# Side-chain choices in a minibinder for MsrB

The target was peptide methionine sulfoxide reductase MsrB from Escherichia fergusonii.

Target sequence: MANKPSVDDLKENLSEMQFYVTQKHGTEPPYTGRLLHNKRDGVYRCLVCDTPLFNSQSKYDSGCGWPSFYEPVNENSIRYLTDLSHGMERIEIRCGHCDAHLGHVFPDGPQPTGERYCVNSASLSFTDEKSGDQIKG

Starting binder sequence: DDDAFIDAVLEDEESIEKVLGKFHEAKKGADMKLFSKFMIKLIDKKVEGGFDYVFWLVENFGEYHKEELEELAKKLEKNHPKVAKLLKKLLKAN

All structures and binding effects described here were predicted computationally, and none was measured.

## The Thr32 and Met88 patches

The first candidate changed binder Glu17 to Leu, and predicted affinity fell sharply. The glutamate, on helix 2, had rested against target Thr32. With leucine the binder could not be placed reliably, so there were no new contacts to interpret. The starting sequence remained the working design.

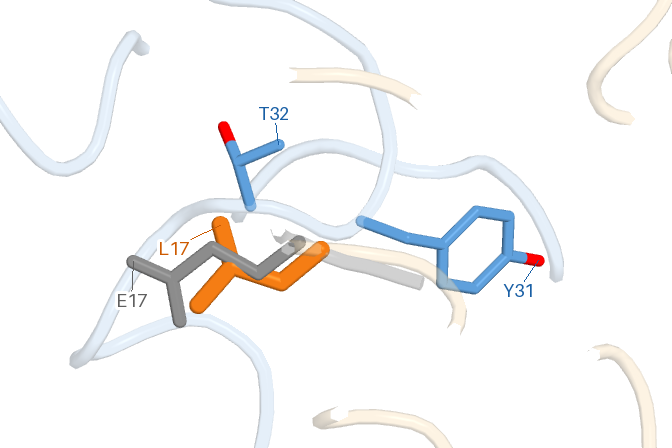
Binder Glu17 to Leu, with the old side chain in gray, the new one in orange, and target Tyr31 and Thr32 in blue. The close-ups each come from a single predicted structure, whose polar contacts are dashed; the text follows the consensus of the predictions, so the two can differ.

Mutating Phe55 to Trp on binder helix 4 raised predicted affinity greatly, and this became the working design. Phenylalanine had reached only target Arg90, whereas the larger indole also covered His86 and Met88, probably filling that surface better. Elsewhere, binder Glu13 and Ile16 gained packing against target Tyr31 and binder Tyr53 gained a hydrogen bond to it, while some other packing was lost.

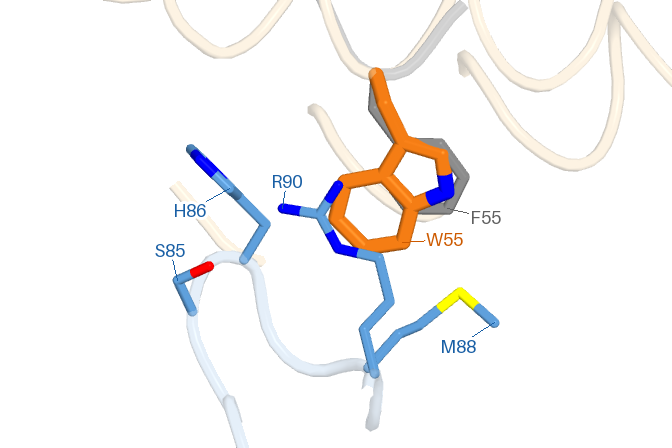
Binder Phe55 to Trp beside target Ser85, His86, Met88 and Arg90.

Pairing Glu13 to Thr with Trp55 to Tyr brought a large fall in predicted affinity. On helix 2, threonine lost the glutamate's hydrogen bond to target His37 and only grazed Tyr31. The new tyrosine kept target Met88 and Arg90 but missed His86. Binder Ile16 and Tyr53 also lost their hold on target Tyr31. Either mutation could have been responsible, and neither was kept.

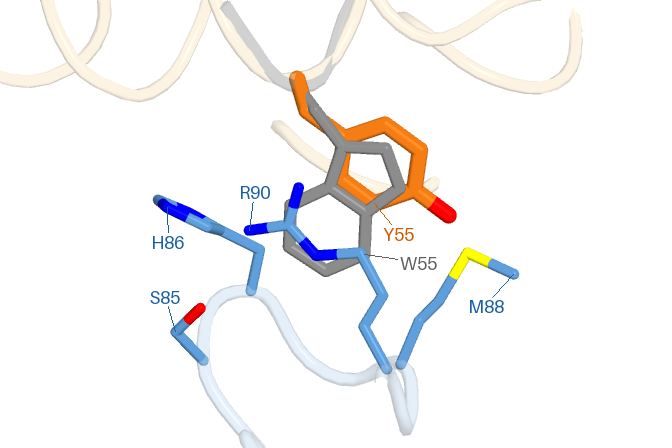
Binder Trp55 to Tyr beside target Ser85, His86, Met88 and Arg90.

With Glu13 to Tyr alone, predicted affinity fell. The ring lay against target Tyr31 and His37 but did not reproduce the glutamate's hydrogen bond to His37. A bulky, rigid side chain may have fitted this spot less well.

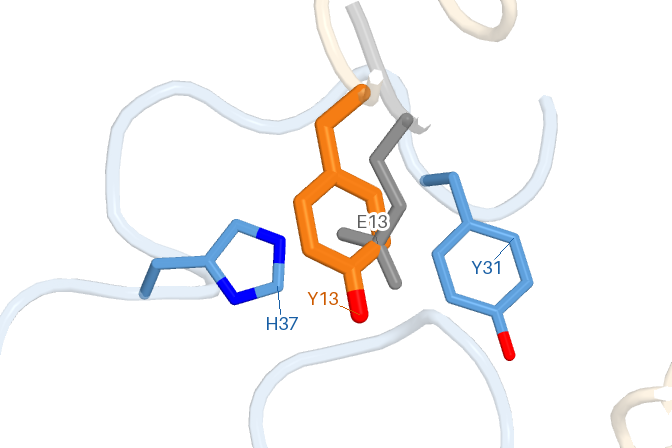
Binder Glu13 to Tyr near target Tyr31 and His37.

On binder helix 5, Leu90 to Asn lowered predicted affinity steeply. Leucine had packed against target Met88, and the mutant gave no dependable model of the complex. A small polar amide was plausibly a poor partner for the hydrophobic methionine.

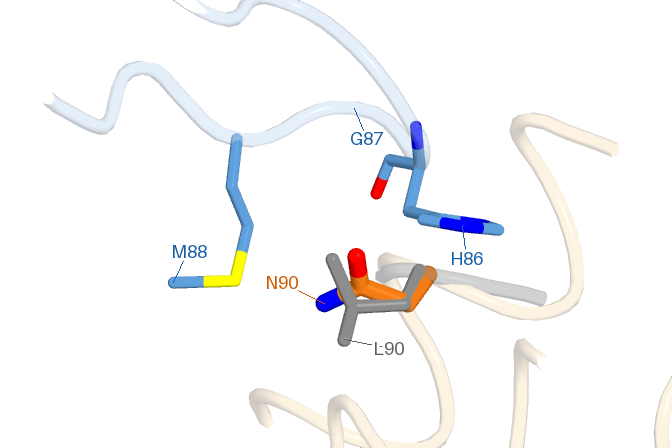
Binder Leu90 to Asn with target His86, Gly87 and Met88.

The next candidate changed Glu17 to Tyr, and predicted affinity dropped far below that of the working design. Both side chains touched target Tyr31 and Thr32, so the contacts did not explain the loss. Limited room for a large ring was one possibility.

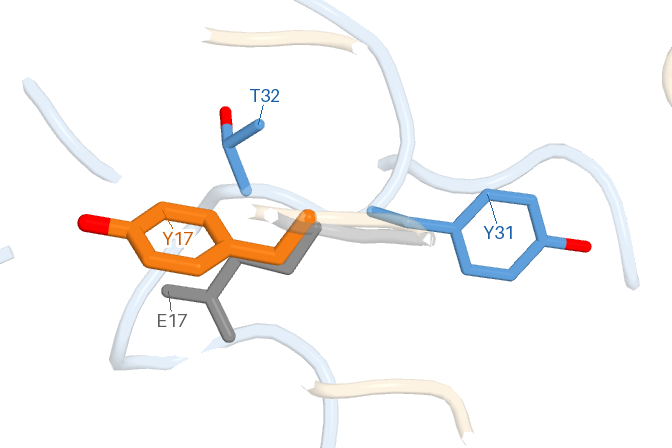
Binder Glu17 to Tyr next to target Tyr31 and Thr32.

## Along binder helix 4

Changing Val58 to Met left predicted affinity about level. Valine had leaned on target His86, which methionine only brushed, and the hydrogen bond from binder Asn94 moved to that histidine's backbone. The longer side chain apparently added nothing useful, and valine stayed.

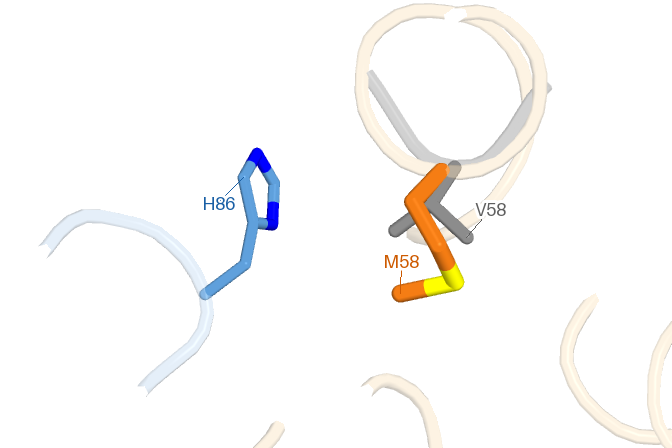
Binder Val58 to Met beside target His86.

When Glu59 to Gln was combined with Asn94 to Thr, predicted affinity fell. Glutamine retained the hydrogen bond to target Thr27, added bonds to the backbone of His25 and Thr27, and touched Gly26. At the binder's C-terminus, threonine lost the asparagine's hydrogen bond to target His86. That loss may have outweighed the gains, but the two mutations were not tested separately.

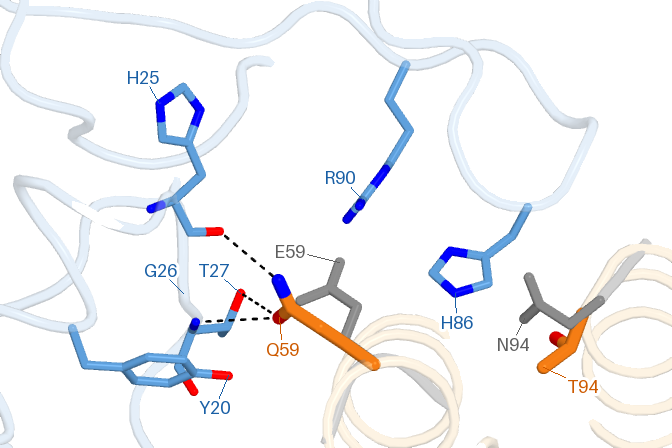
Binder Glu59 to Gln and Asn94 to Thr among target Tyr20, His25, Gly26, Thr27, His86 and Arg90.

Asn60 to Asp lowered predicted affinity. Both residues hydrogen-bonded to target Tyr20, but aspartate, which lacks the amide's donor group, lost the bond to the backbone of target Thr27. Binder Trp56 lost its own bond to that backbone as well. A negative charge may have been unwelcome so close to backbone carbonyls.

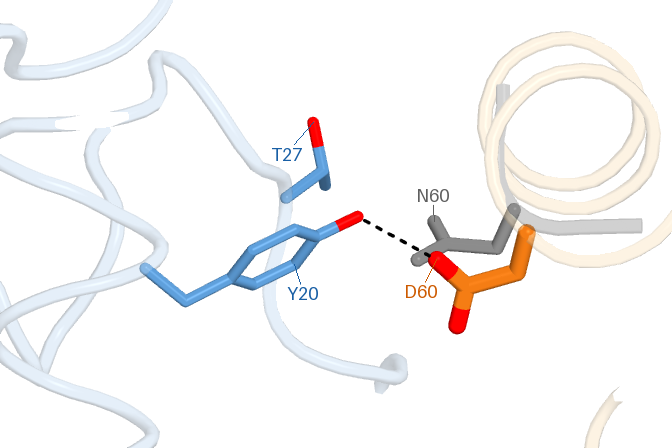
Binder Asn60 to Asp near target Tyr20 and Thr27.

A candidate carrying Leu20 to Met and Asp52 to Gln showed a fall in predicted affinity. On helix 2, methionine extended the leucine's contact with target Pro30 to Pro29 and Thr32. Glutamine kept target Trp66 and added Cys64, Phe106 and Cys118, but gave up the aspartate's salt bridge to Arg116. Losing the charge pair was a plausible cause, though the methionine could not be ruled out.

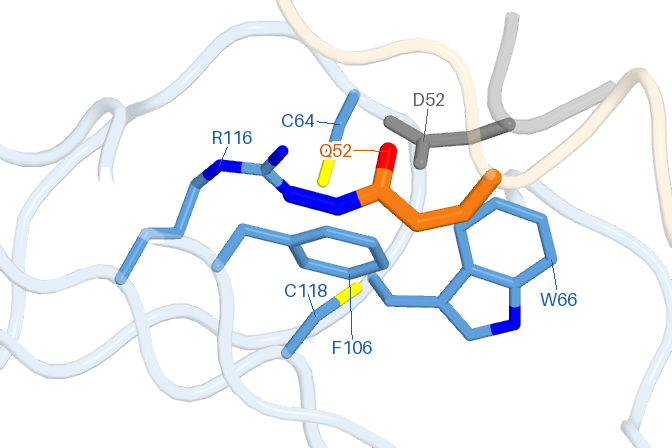
Binder Asp52 to Gln among target Cys64, Trp66, Phe106, Arg116 and Cys118.

## Around target Thr27, Tyr31 and His37

After Glu13 to Pro, predicted affinity fell. Proline made no lasting contact with the target, so both the packing on Tyr31 and the hydrogen bond to His37 disappeared. Having no backbone NH, it might also have disturbed binder helix 2.

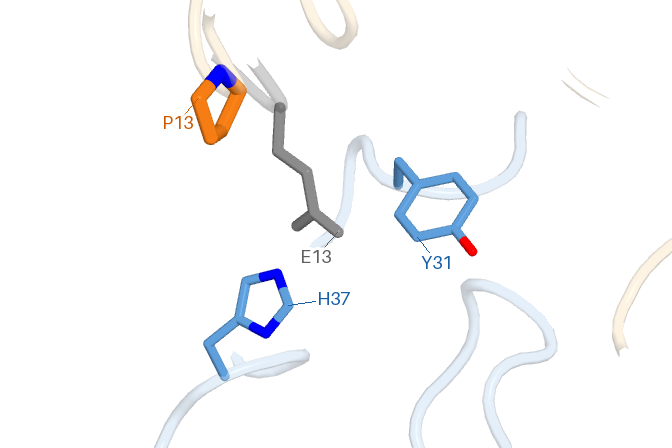
Binder Glu13 to Pro near target Tyr31 and His37.

Shortening Glu59 to Asp made little difference to predicted affinity. The side chain traded its hydrogen bond to target Thr27 for one to His86 and a salt bridge with Arg90, apparently an even exchange. The working design still carried only Phe55 to Trp.

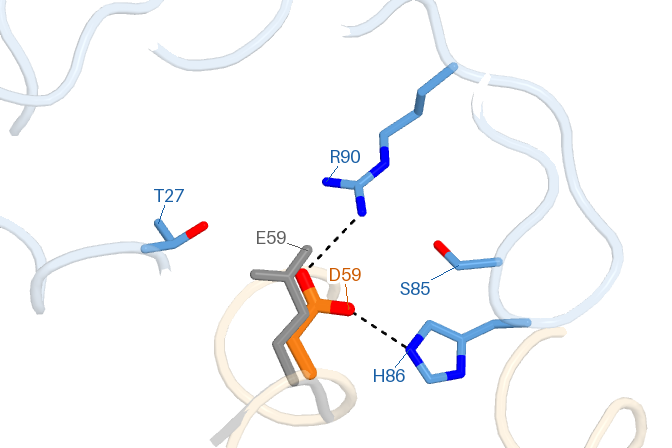
Binder Glu59 to Asp with target Thr27, Ser85, His86 and Arg90.

Lys46 to His and Gly50 to Ala together raised predicted affinity, and both entered the working design. In the binder loop before helix 4, histidine kept the lysine's packing against target Tyr31 and added a hydrogen bond to it. Neither glycine nor alanine at position 50 touched the target consistently, although alanine generally stabilizes helices. Either effect, or both, could have contributed.

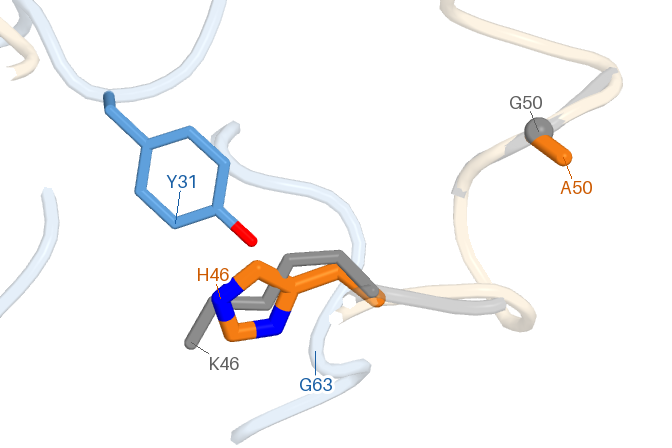
Binder Lys46 to His and Gly50 to Ala with target Tyr31 and Gly63.

## From target Tyr20 and Tyr31 to the Trp66 loop

With Glu13 to Asp and Asp52 to Glu, predicted affinity fell sharply. Both acids kept their polar partners on the target, His37 and Arg116 respectively, and the new glutamate also reached Phe106. However, binder Trp56 lost contact with target Trp66. The altered side-chain lengths may have shifted the aromatic packing, though neither mutation could be singled out.

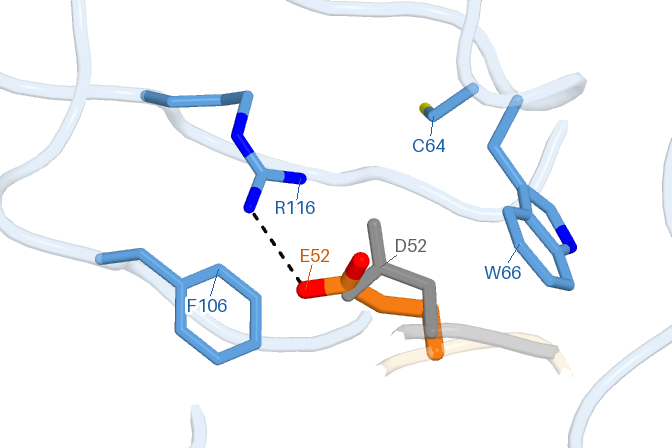
Binder Asp52 to Glu beside target Cys64, Trp66, Phe106 and Arg116.

Glu17 to Gly produced a rise in predicted affinity and was carried forward. Glutamate had packed against target Thr32, while glycine only skimmed Pro30, Tyr31 and Thr32. Binder His46 also lost its hydrogen bond to target Tyr31, so the contacts alone did not account for the rise. Taken with the leucine and tyrosine results, it suggested that helix 2 sat better with little bulk here.

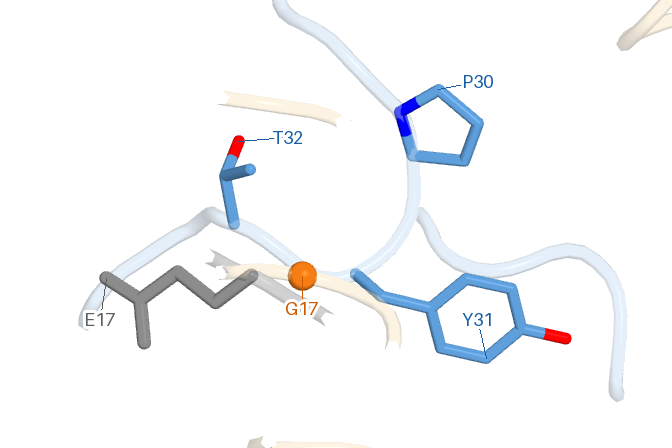
Binder Glu17 to Gly next to target Pro30, Tyr31 and Thr32.

Mutating Glu13 to Leu left predicted affinity essentially unchanged, and glutamate was retained. Leucine lay against target Tyr31 and His37 without the hydrogen bond to His37. That bond therefore seemed dispensable, at least in this background, and the earlier falls with tyrosine and proline may have owed more to shape.

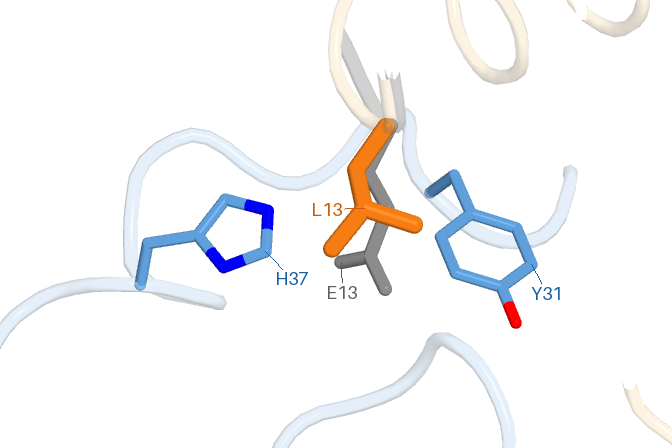
Binder Glu13 to Leu near target Tyr31 and His37.

For Glu48 to Gln combined with Asn60 to Leu, both on helix 4, predicted affinity held about steady. The glutamate's packing on target Gly63 faded to glancing contact with Ser62, Gly63 and Cys64, and leucine lost the asparagine's hydrogen bond to target Tyr20. Binder Trp56 lost its bond to the target Thr27 backbone, while binder His46 regained its bond to target Tyr31, perhaps compensating. Neither mutation was kept.

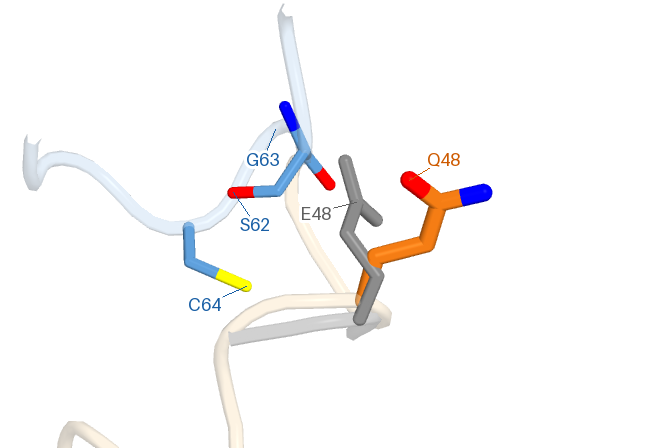
Binder Glu48 to Gln beside target Ser62, Gly63 and Cys64.

## The whole interface

The best design carried Glu17 to Gly, Lys46 to His, Gly50 to Ala and Phe55 to Trp. Its predicted affinity was far above that of the start, and its interface was modelled with confidence.

Final binder sequence: DDDAFIDAVLEDEESIGKVLGKFHEAKKGADMKLFSKFMIKLIDKHVEGAFDYVWWLVENFGEYHKEELEELAKKLEKNHPKVAKLLKKLLKAN

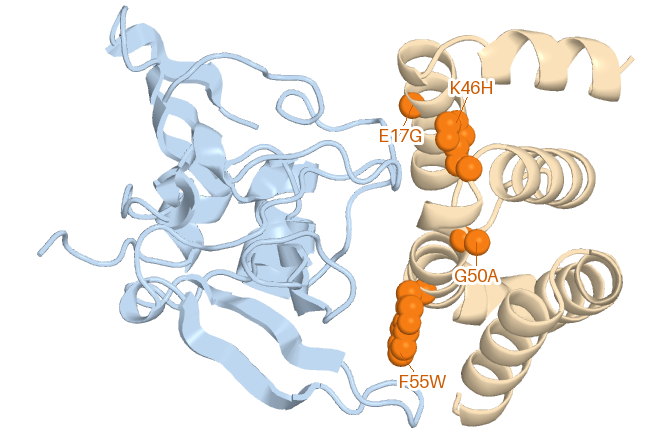
The final complex, with the target in pale blue, the binder in pale orange and the side chains that differ from the start as orange spheres.

The predictions favored an aromatic face on binder helix 4. Trp55, spanning target His86, Met88 and Arg90, gave the largest gain. Binder Tyr53 and Trp56 covered the surface around target Pro30 and Trp66, although neither was varied. Beside that face, the predictions favored hydrophobic Leu90 against target Met88 and, on evidence from paired mutations only, the short acid Asp52 opposite target Arg116.

Near target Tyr31, they favored glycine at binder position 17, glutamate or leucine at 13, and His46 together with Ala50. Binder positions 58 and 59 tolerated the conservative single mutations tried there.

The binder features they disfavored were leucine or tyrosine at 17, tyrosine or proline at 13, a small polar residue at 90 and a negative charge at 60. Added contacts alone were an unreliable guide to predicted affinity, which appeared to depend on matching size and charge to each site.